# Reading a nanobody interface around an arginine

An arginine on a helix of the target, the cysteine-rich KTR protein from Breoghania, lay within reach of all three binding loops (CDRs) of the starting nanobody.

Target sequence: MIVASVAEINAEGARLAICCPNCARLRYLNIDRLDQKASLEEVAAGLKCTRCLEPEIEVRVMRRDPKTGFWPAESAR

Starting binder: QVQLQESGGGLVQAGGSLRLSCTTSGFTYGIAYTSWFRQAPGEEREFVGEISLNSGTTRYADSVKGRFTISRDNAKNTFYLQMNSLKTEDTAVYYCARPLAVYDDSDEKEAYGPWGQGTQVTVSS

The two are predicted to dock like this:
Amino acid sequence: MIVASVAEINAEGARLAICCPNCARLRYLNIDRLDQKASLEEVAAGLKCTRCLEPEIEVRVMRRDPKTGFWPAESAR
Amino acid sequence: QVQLQESGGGLVQAGGSLRLSCTTSGFTYGIAYTSWFRQAPGEEREFVGEISLNSGTTRYADSVKGRFTISRDNAKNTFYLQMNSLKTEDTAVYYCARPLAVYDDSDEKEAYGPWGQGTQVTVSS
């Protein structure tokens, strides 16, 4: 499977979020401040959870809900 | 892993100039900018400025605008802080850093770290 670049996700109008497996935070990232040439794997390797400092985070592609048209909600818990 | 190392500090008279360097011992993708901070004794660490790797765009704290300039070399391994028209209130330990994440909204400040030893700048009158 070919992993998309940040630029490709940005170009399709999707968004990126960090999901922390330790504290379950889901936060949207500022895609324009990420390295546009990076793969999502490279982005994940370069970020950490800012609440708990967990380095093993997930970078998730976020898209509008096709039924409602809304972006999925962030989680701060 | 990526480590950021500051150098170039020293003693300089007010009105003088000094160039600081920030060198990485590796390169981690993800965040496309590097920032400078400073901390005077008894004060909180203060944002000085940053540079984007994507665009080369810079921004600065109001206290240093027009006097300080951030740049980078072509290899992206070294970042510079050119400090001109130095004032005694610029005396501080200077640090470079990259954020751990950058969020889309403005409600959460970026977290930085780990911090190095910094480089001391002392401006005498």
């Amino acid at each position: 499977m070919i992993v998309a670049s940040v630029a490709e996700i940005n170009a399709e109008g999707a968004r990126l979020a960090i999901c922390c497996p330790n504290c379950a935070r889901l936060r949207y990232l500022n895609i324009d401040r990420l390295d546009q040439k990076a793969s999502l794997e490279e982005v994940a390797a370069g970020l950490k959870c800012t609440r708990c400092l967990e380095p093993e985070i997930e970078v998730r592609v976020m898209r509008r809900d096709p039924k409602t048209g809304f972006w999925p909600a962030e989680s701060a818990r | 892993q990526v480590q950021l190392q500051e150098s170039g500090g020293g003693l300089v008279q007010a009105g003088g100039s000094l160039r600081l360097s920030c060198t990485t011992s590796g390169f981690t993708y993800g965040i496309a900018y590097t920032s400078w901070f400073r901390q005077a004794p008894g004060e909180e660490r203060e944002f000085v400025g940053e540079i984007s790797l994507n665009s080369g765009t810079t921004r600065y704290a109001d206290s240093v605008k027009g006097r300080f300039t951030i740049s980078r070399d072509n290899a992206k391994n070294t970042f510079y802080l050119q400090m001109n028209s130095l004032k005694t209130e610029d005396t501080a330990v200077y640090y470079c850093a990259r954020p751990l994440a950058v969020y889309d909204d403005s409600d959460e400040k970026e977290a930085y770290g780990p911090w190095g030893q910094g480089t001391q700048v002392t401006v005498s009158s």

With each chain numbered sequentially, that arginine was target R33. Binder Y33 (CDR1) and V102 (CDR3) rested against it, while E50 (CDR2) formed a salt bridge with it. All structures and binding outcomes here were computed, and none was measured experimentally. Each candidate was built from, and compared with, the parent sequence, meaning the best design so far.

## 1. Y29F

With Y29F, predicted recognition of the target was about equal to the parent's. In CDR1, the tyrosine had leaned on target E42, whereas phenylalanine only grazed E42 and G46. That packing apparently mattered little, and Y29 stayed.

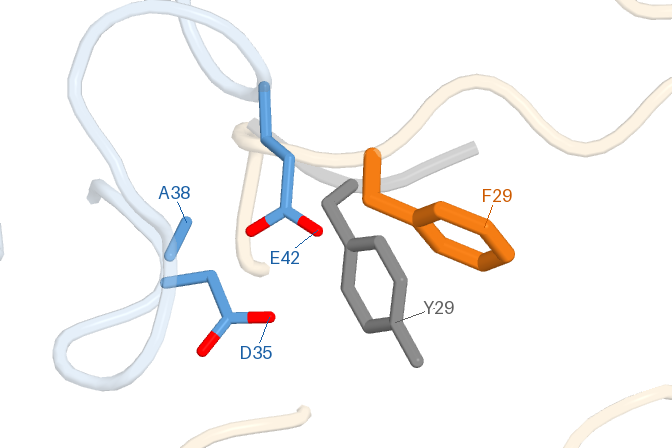
Y29F, with the old side chain gray, the new one orange and target D35, A38 and E42 blue. Dashes in these pictures mark polar contacts in a single prediction; a bond that most other predictions lack is treated as absent in the text.

## 2. Y33F

The binder bearing Y33F was predicted to stick better than the parent sequence. Both rings lay against target R33, so the contacts did not explain the gain, though the hydroxyl may have been costly to bury. Y33F was carried forward.

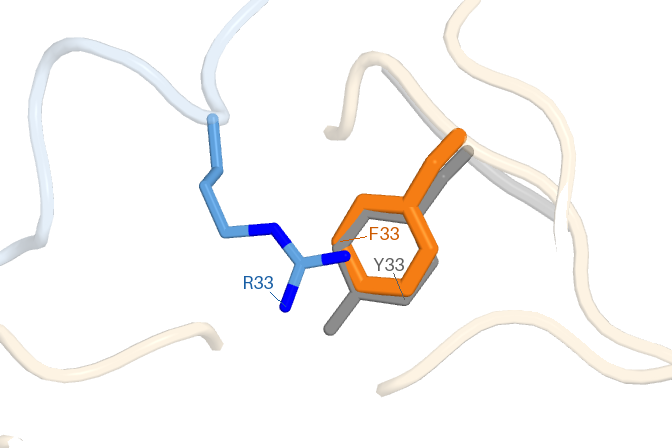
Y33F beside target R33.

## 3. A32R and Y103F

Predicted affinity decreased with A32R and Y103F. Binder A32 had nestled against target L34 and D35, and Y103 against I18, R27, L29 and T50. The candidate could not be placed reliably, leaving the responsible substitution unclear.

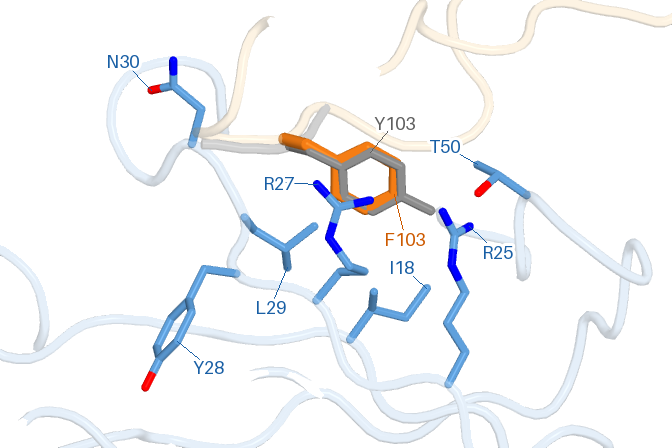
Y103F among target I18, R27, L29 and T50.

## 4. F33W

The candidate carrying F33W underperformed the parent in modelled binding. Tryptophan still met target R33, but binder A111 lost its packing against target T50. The larger ring may have disturbed the fit elsewhere.

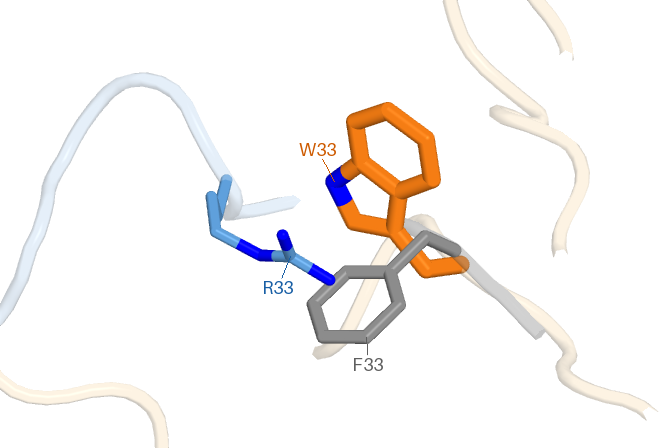
F33W beside target R33.

## 5. E50Y and L100D

For E50Y with L100D, binding was expected to fall sharply, and no dependable pose emerged. E50Y removed the charge that paired with target R33, while L100D put a carboxylate where leucine had lain along target K48. Either could have been costly.

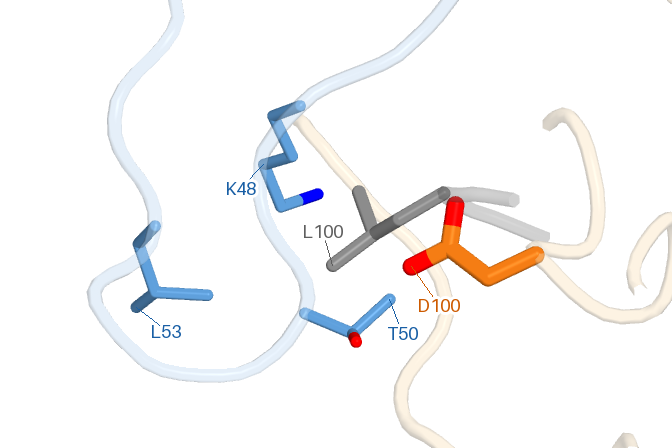
L100D near target K48, T50 and L53.

## 6. Y29F and Y103F

With Y29F and Y103F, predicted recognition roughly equalled the parent's. Binder F29 made only glancing contacts, while F103 kept the tyrosine's packing but lost its hydrogen bond to target T50. The ring seemed to matter more than the hydroxyl, making A32R the likelier problem in candidate 3. The parent was retained.

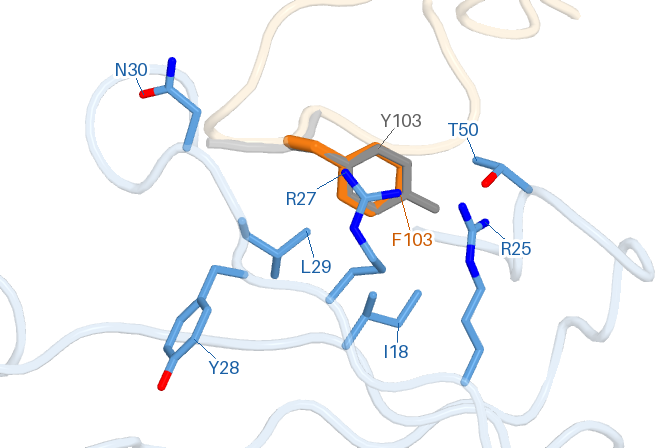
Y103F among target I18, R27, L29 and T50.

## 7. G30N

The binder bearing G30N was predicted to stick far worse than the parent, and its placement was uncertain. This CDR1 glycine had made a backbone hydrogen bond with target D35, a close approach that a side chain might hinder.

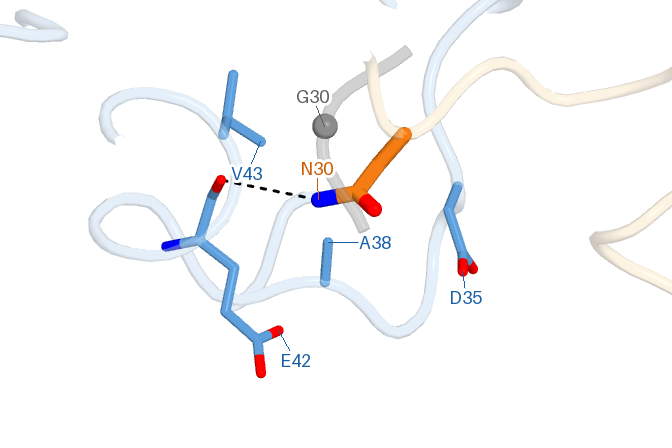
G30N near target D35, A38, E42 and V43.

## 8. R59G and L100A

Predicted affinity dropped steeply with R59G and L100A. R59G removed a CDR2 positive charge near target R33, and L100A shortened the side chain lying against target K48. Lost packing or a loosened loop may have outweighed any relief from repulsion, but there was no trustworthy pose to check.

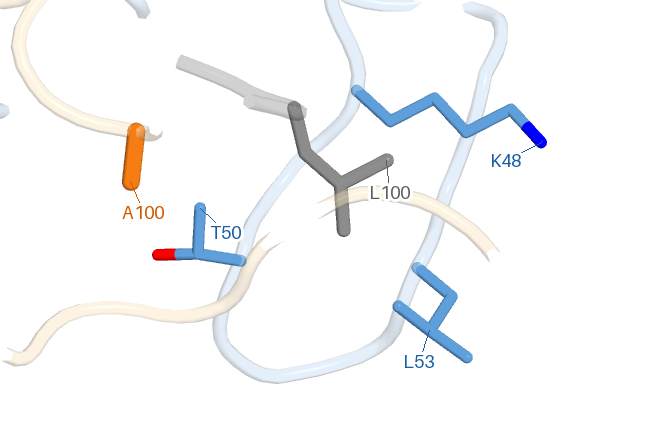
L100A overlaid on the parent's pose, near target K48, T50 and L53.

## 9. G30H

The candidate carrying G30H fell short of the parent in computed binding. Histidine preserved the backbone bond to target D35 and added contacts with A38, E42 and V43, although binder A111 loosened from target T50. Added contact evidently did not ensure a better fit.

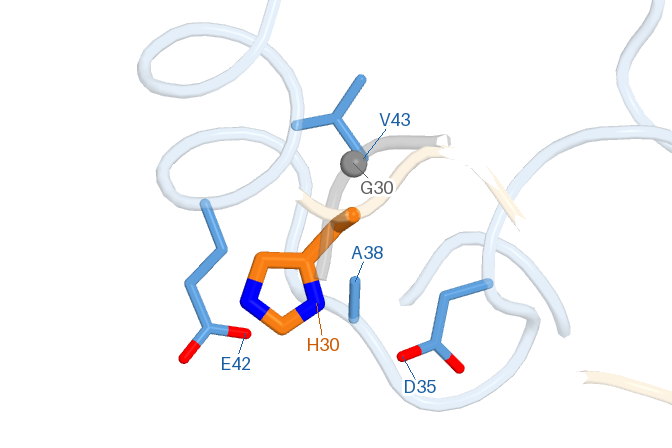
G30H near target D35, A38, E42 and V43.

## 10. G30L and Y103T

For G30L with Y103T, binding was expected to fall greatly, and the complex could not be modelled with confidence. The binder lost both the glycine beside target D35 and the ring that covered target I18 and L29, so the damage could not be assigned.

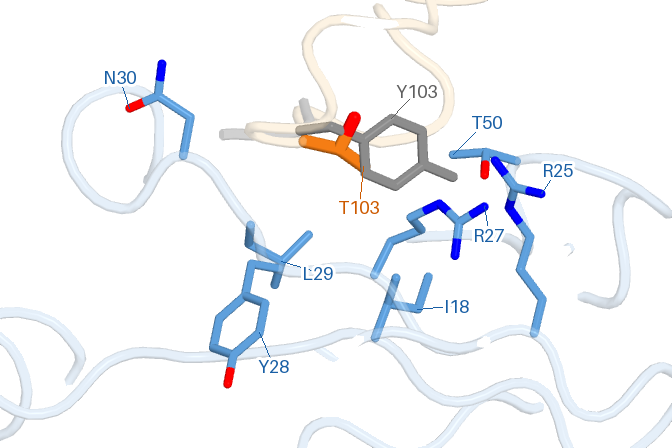
Y103T among target I18, R27, L29 and T50.

## 11. A101W

With A101W, predicted recognition was far poorer than the parent's. This CDR3 alanine had lightly brushed target L29, L47, K48 and T50. No reliable pose accommodated tryptophan, suggesting that those light contacts marked a space too small for a bulky ring.

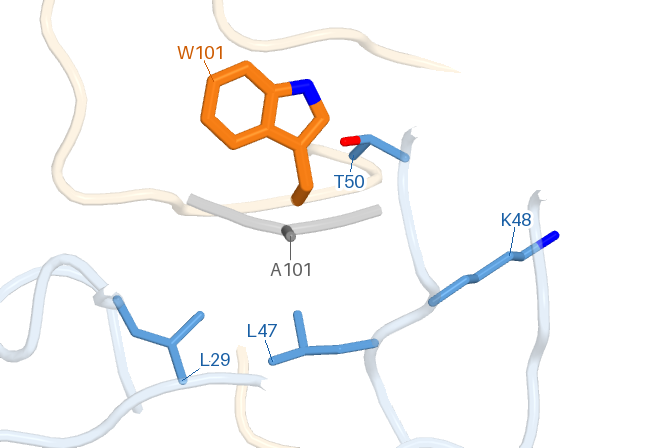
A101W among target L29, L47, K48 and T50.

## 12. A32M and E108Y

The binder bearing A32M and E108Y was predicted to stick worse than the parent. Methionine kept alanine's contacts with target R33, L34 and D35. Tyrosine gave up the glutamate's salt bridge to target R27 and merely skimmed R77. Losing that charge was a plausible cause, though not an isolated one.

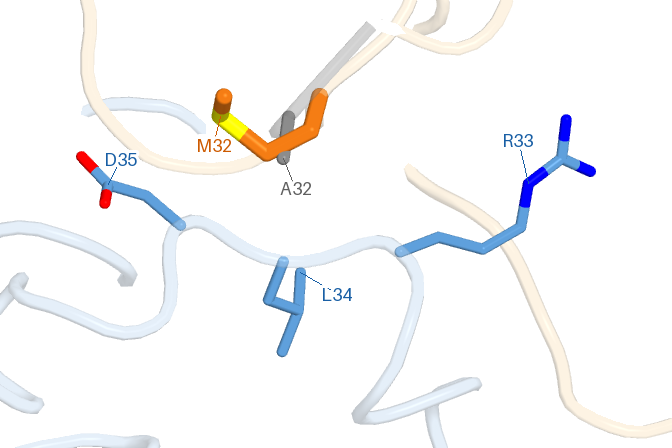
A32M beside target R33, L34 and D35.

## 13. L100N and S106G

Predicted affinity increased with the CDR3 substitutions L100N and S106G. Asparagine preserved leucine's backbone bond and packing with target K48. Glycine just reached target R27, where serine had made no lasting contact, and binder E108 gained a salt bridge to target R33. The loop may have settled more comfortably, and both substitutions entered the parent sequence.

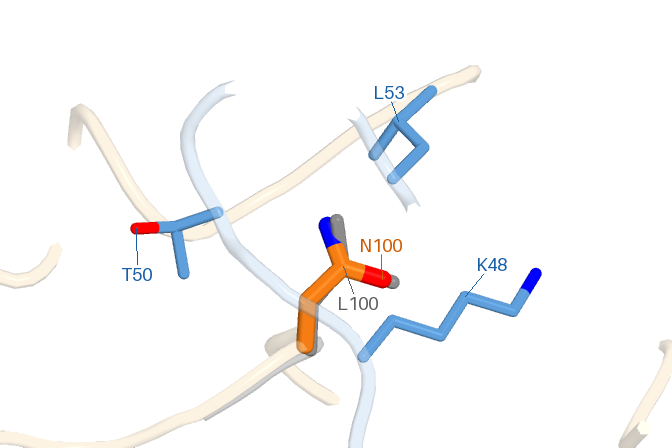
L100N near target K48, T50 and L53.

## 14. D104E and A111E

The candidate carrying D104E and A111E outperformed the parent in predicted binding. Binder E104 kept the salt bridge to target R15 and the backbone bond to Y28, and added packing against Y28, perhaps through its longer reach. Binder E111, like the alanine, scarcely met target T50. Both were carried forward, with their separate contributions unknown.

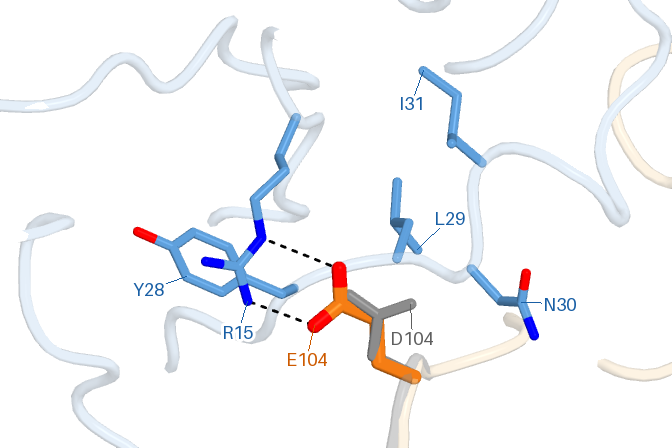
D104E beside target R15, Y28 and N30.

## 15. F33Y and Y103F

For F33Y with Y103F, binding was expected to fall steeply. Both rings kept their packing, but the hydrogen bond to target T50 disappeared, as did binder A32's packing against target D35. Candidates 2 and 6 suggested that the restored hydroxyl at binder position 33 was the greater liability.

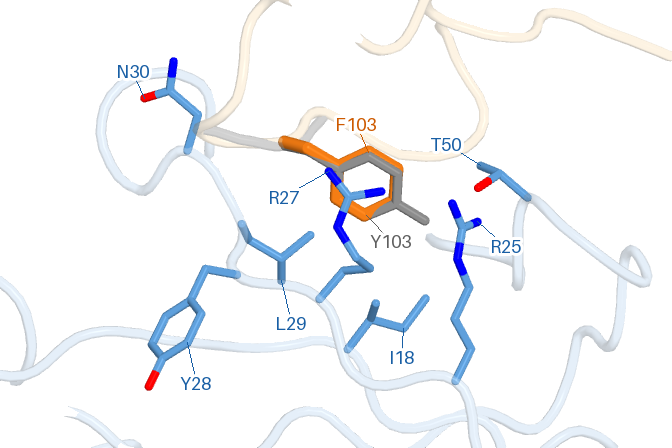
Y103F among target I18, R27, L29 and T50.

## 16. E104F

With E104F, predicted recognition was much poorer than the parent's. Phenylalanine lay against target R15 and Y28 and kept the backbone bond, but could not form the salt bridge to R15. Packing apparently could not replace charge pairing here.

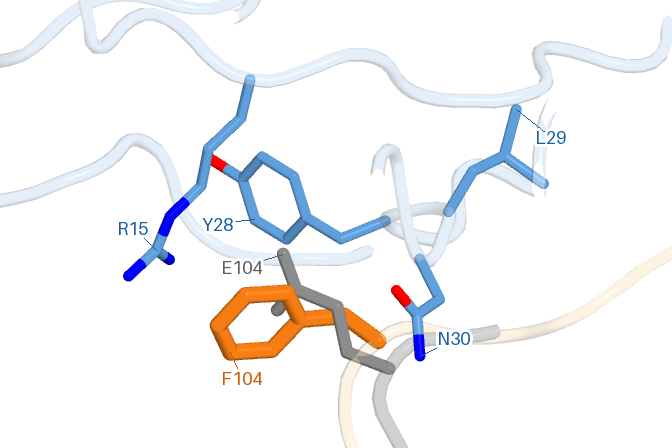
E104F beside target R15 and Y28.

## 17. I31N and Y103Q

The binder bearing I31N and Y103Q was predicted to stick far worse than the parent. The pose shifted: binder residue 31 left target L47, residue 103 moved to target N30 and R33, and binder E104 traded target R15 for R25. The original side chains had probably anchored the loops on hydrophobic surface that suited amides poorly.

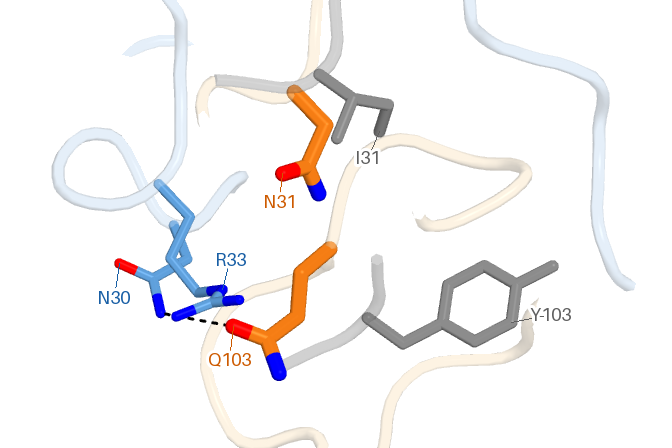
Y103Q and I31N near target N30 and R33, with the parent overlaid on the candidate's pose.

## 18. D105N and E110M

Predicted affinity decreased greatly with D105N and E110M, and no convincing pose was found. Binder D105 had paired with target R27, and E110 with R25 and R27. Losing those salt bridges probably outweighed any relief of repulsion between binder D105 and target E74.

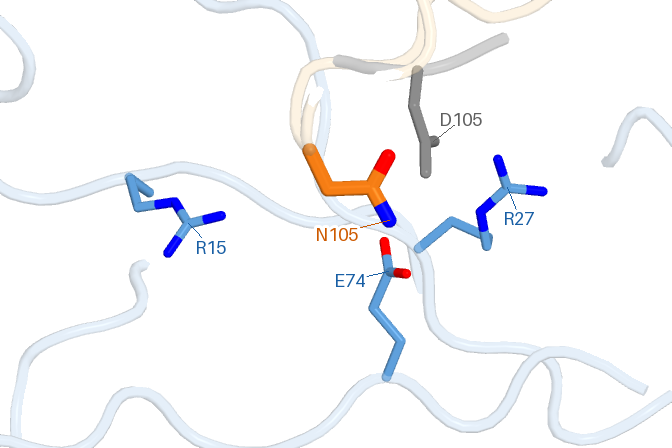
D105N overlaid on the parent's pose, near target R15, R27 and E74.

## 19. Y103F

The candidate carrying Y103F alone roughly matched the parent in modelled binding and was not adopted. The ring still covered target I18, R27, L29 and T50 without the hydrogen bond to T50. This implicated F33Y, alone or in combination, in the loss seen in candidate 15.

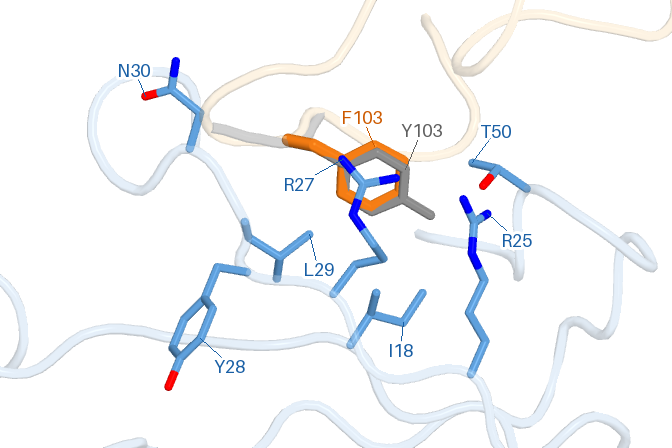
Y103F among target I18, R27, L29 and T50.

## The resulting design and its lessons

Candidate 14 was the best overall. It carried Y33F, L100N, D104E, S106G and A111E, and was predicted to bind far better than the starting nanobody, with a confidently modelled interface.

Final binder: QVQLQESGGGLVQAGGSLRLSCTTSGFTYGIAFTSWFRQAPGEEREFVGEISLNSGTTRYADSVKGRFTISRDNAKNTFYLQMNSLKTEDTAVYYCARPNAVYEDGDEKEEYGPWGQGTQVTVSS

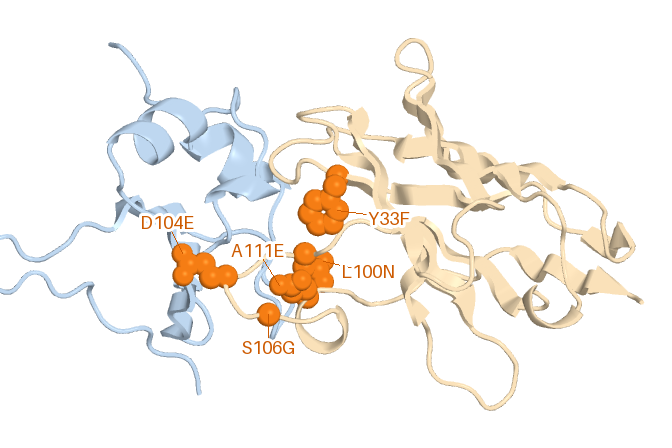
The final complex, with the target pale blue, the binder pale orange and side chains that differ from the start as orange spheres.

Around target R33, the predictions favored phenylalanine at binder position 33 over tyrosine or tryptophan, with binder E50 retained as a charge partner. Target R15 called for an acid at binder position 104. Binder D105 and E110 served target R25 and R27 similarly, although they were only tested together.

The hydrophobic surface around target I18, L29 and L47 appeared to suit isoleucine at binder position 31 and either tyrosine or phenylalanine at 103. Beside target K48, asparagine at binder position 100 was favored when paired with glycine at 106.

Where the chains approached closely, the predictions favored small binder residues: G30, A101 and, less certainly, A32. They argued against adding bulk there, stripping the acids that faced the target's arginines, or replacing the hydrophobic anchors at binder positions 31 and 103 with polar side chains.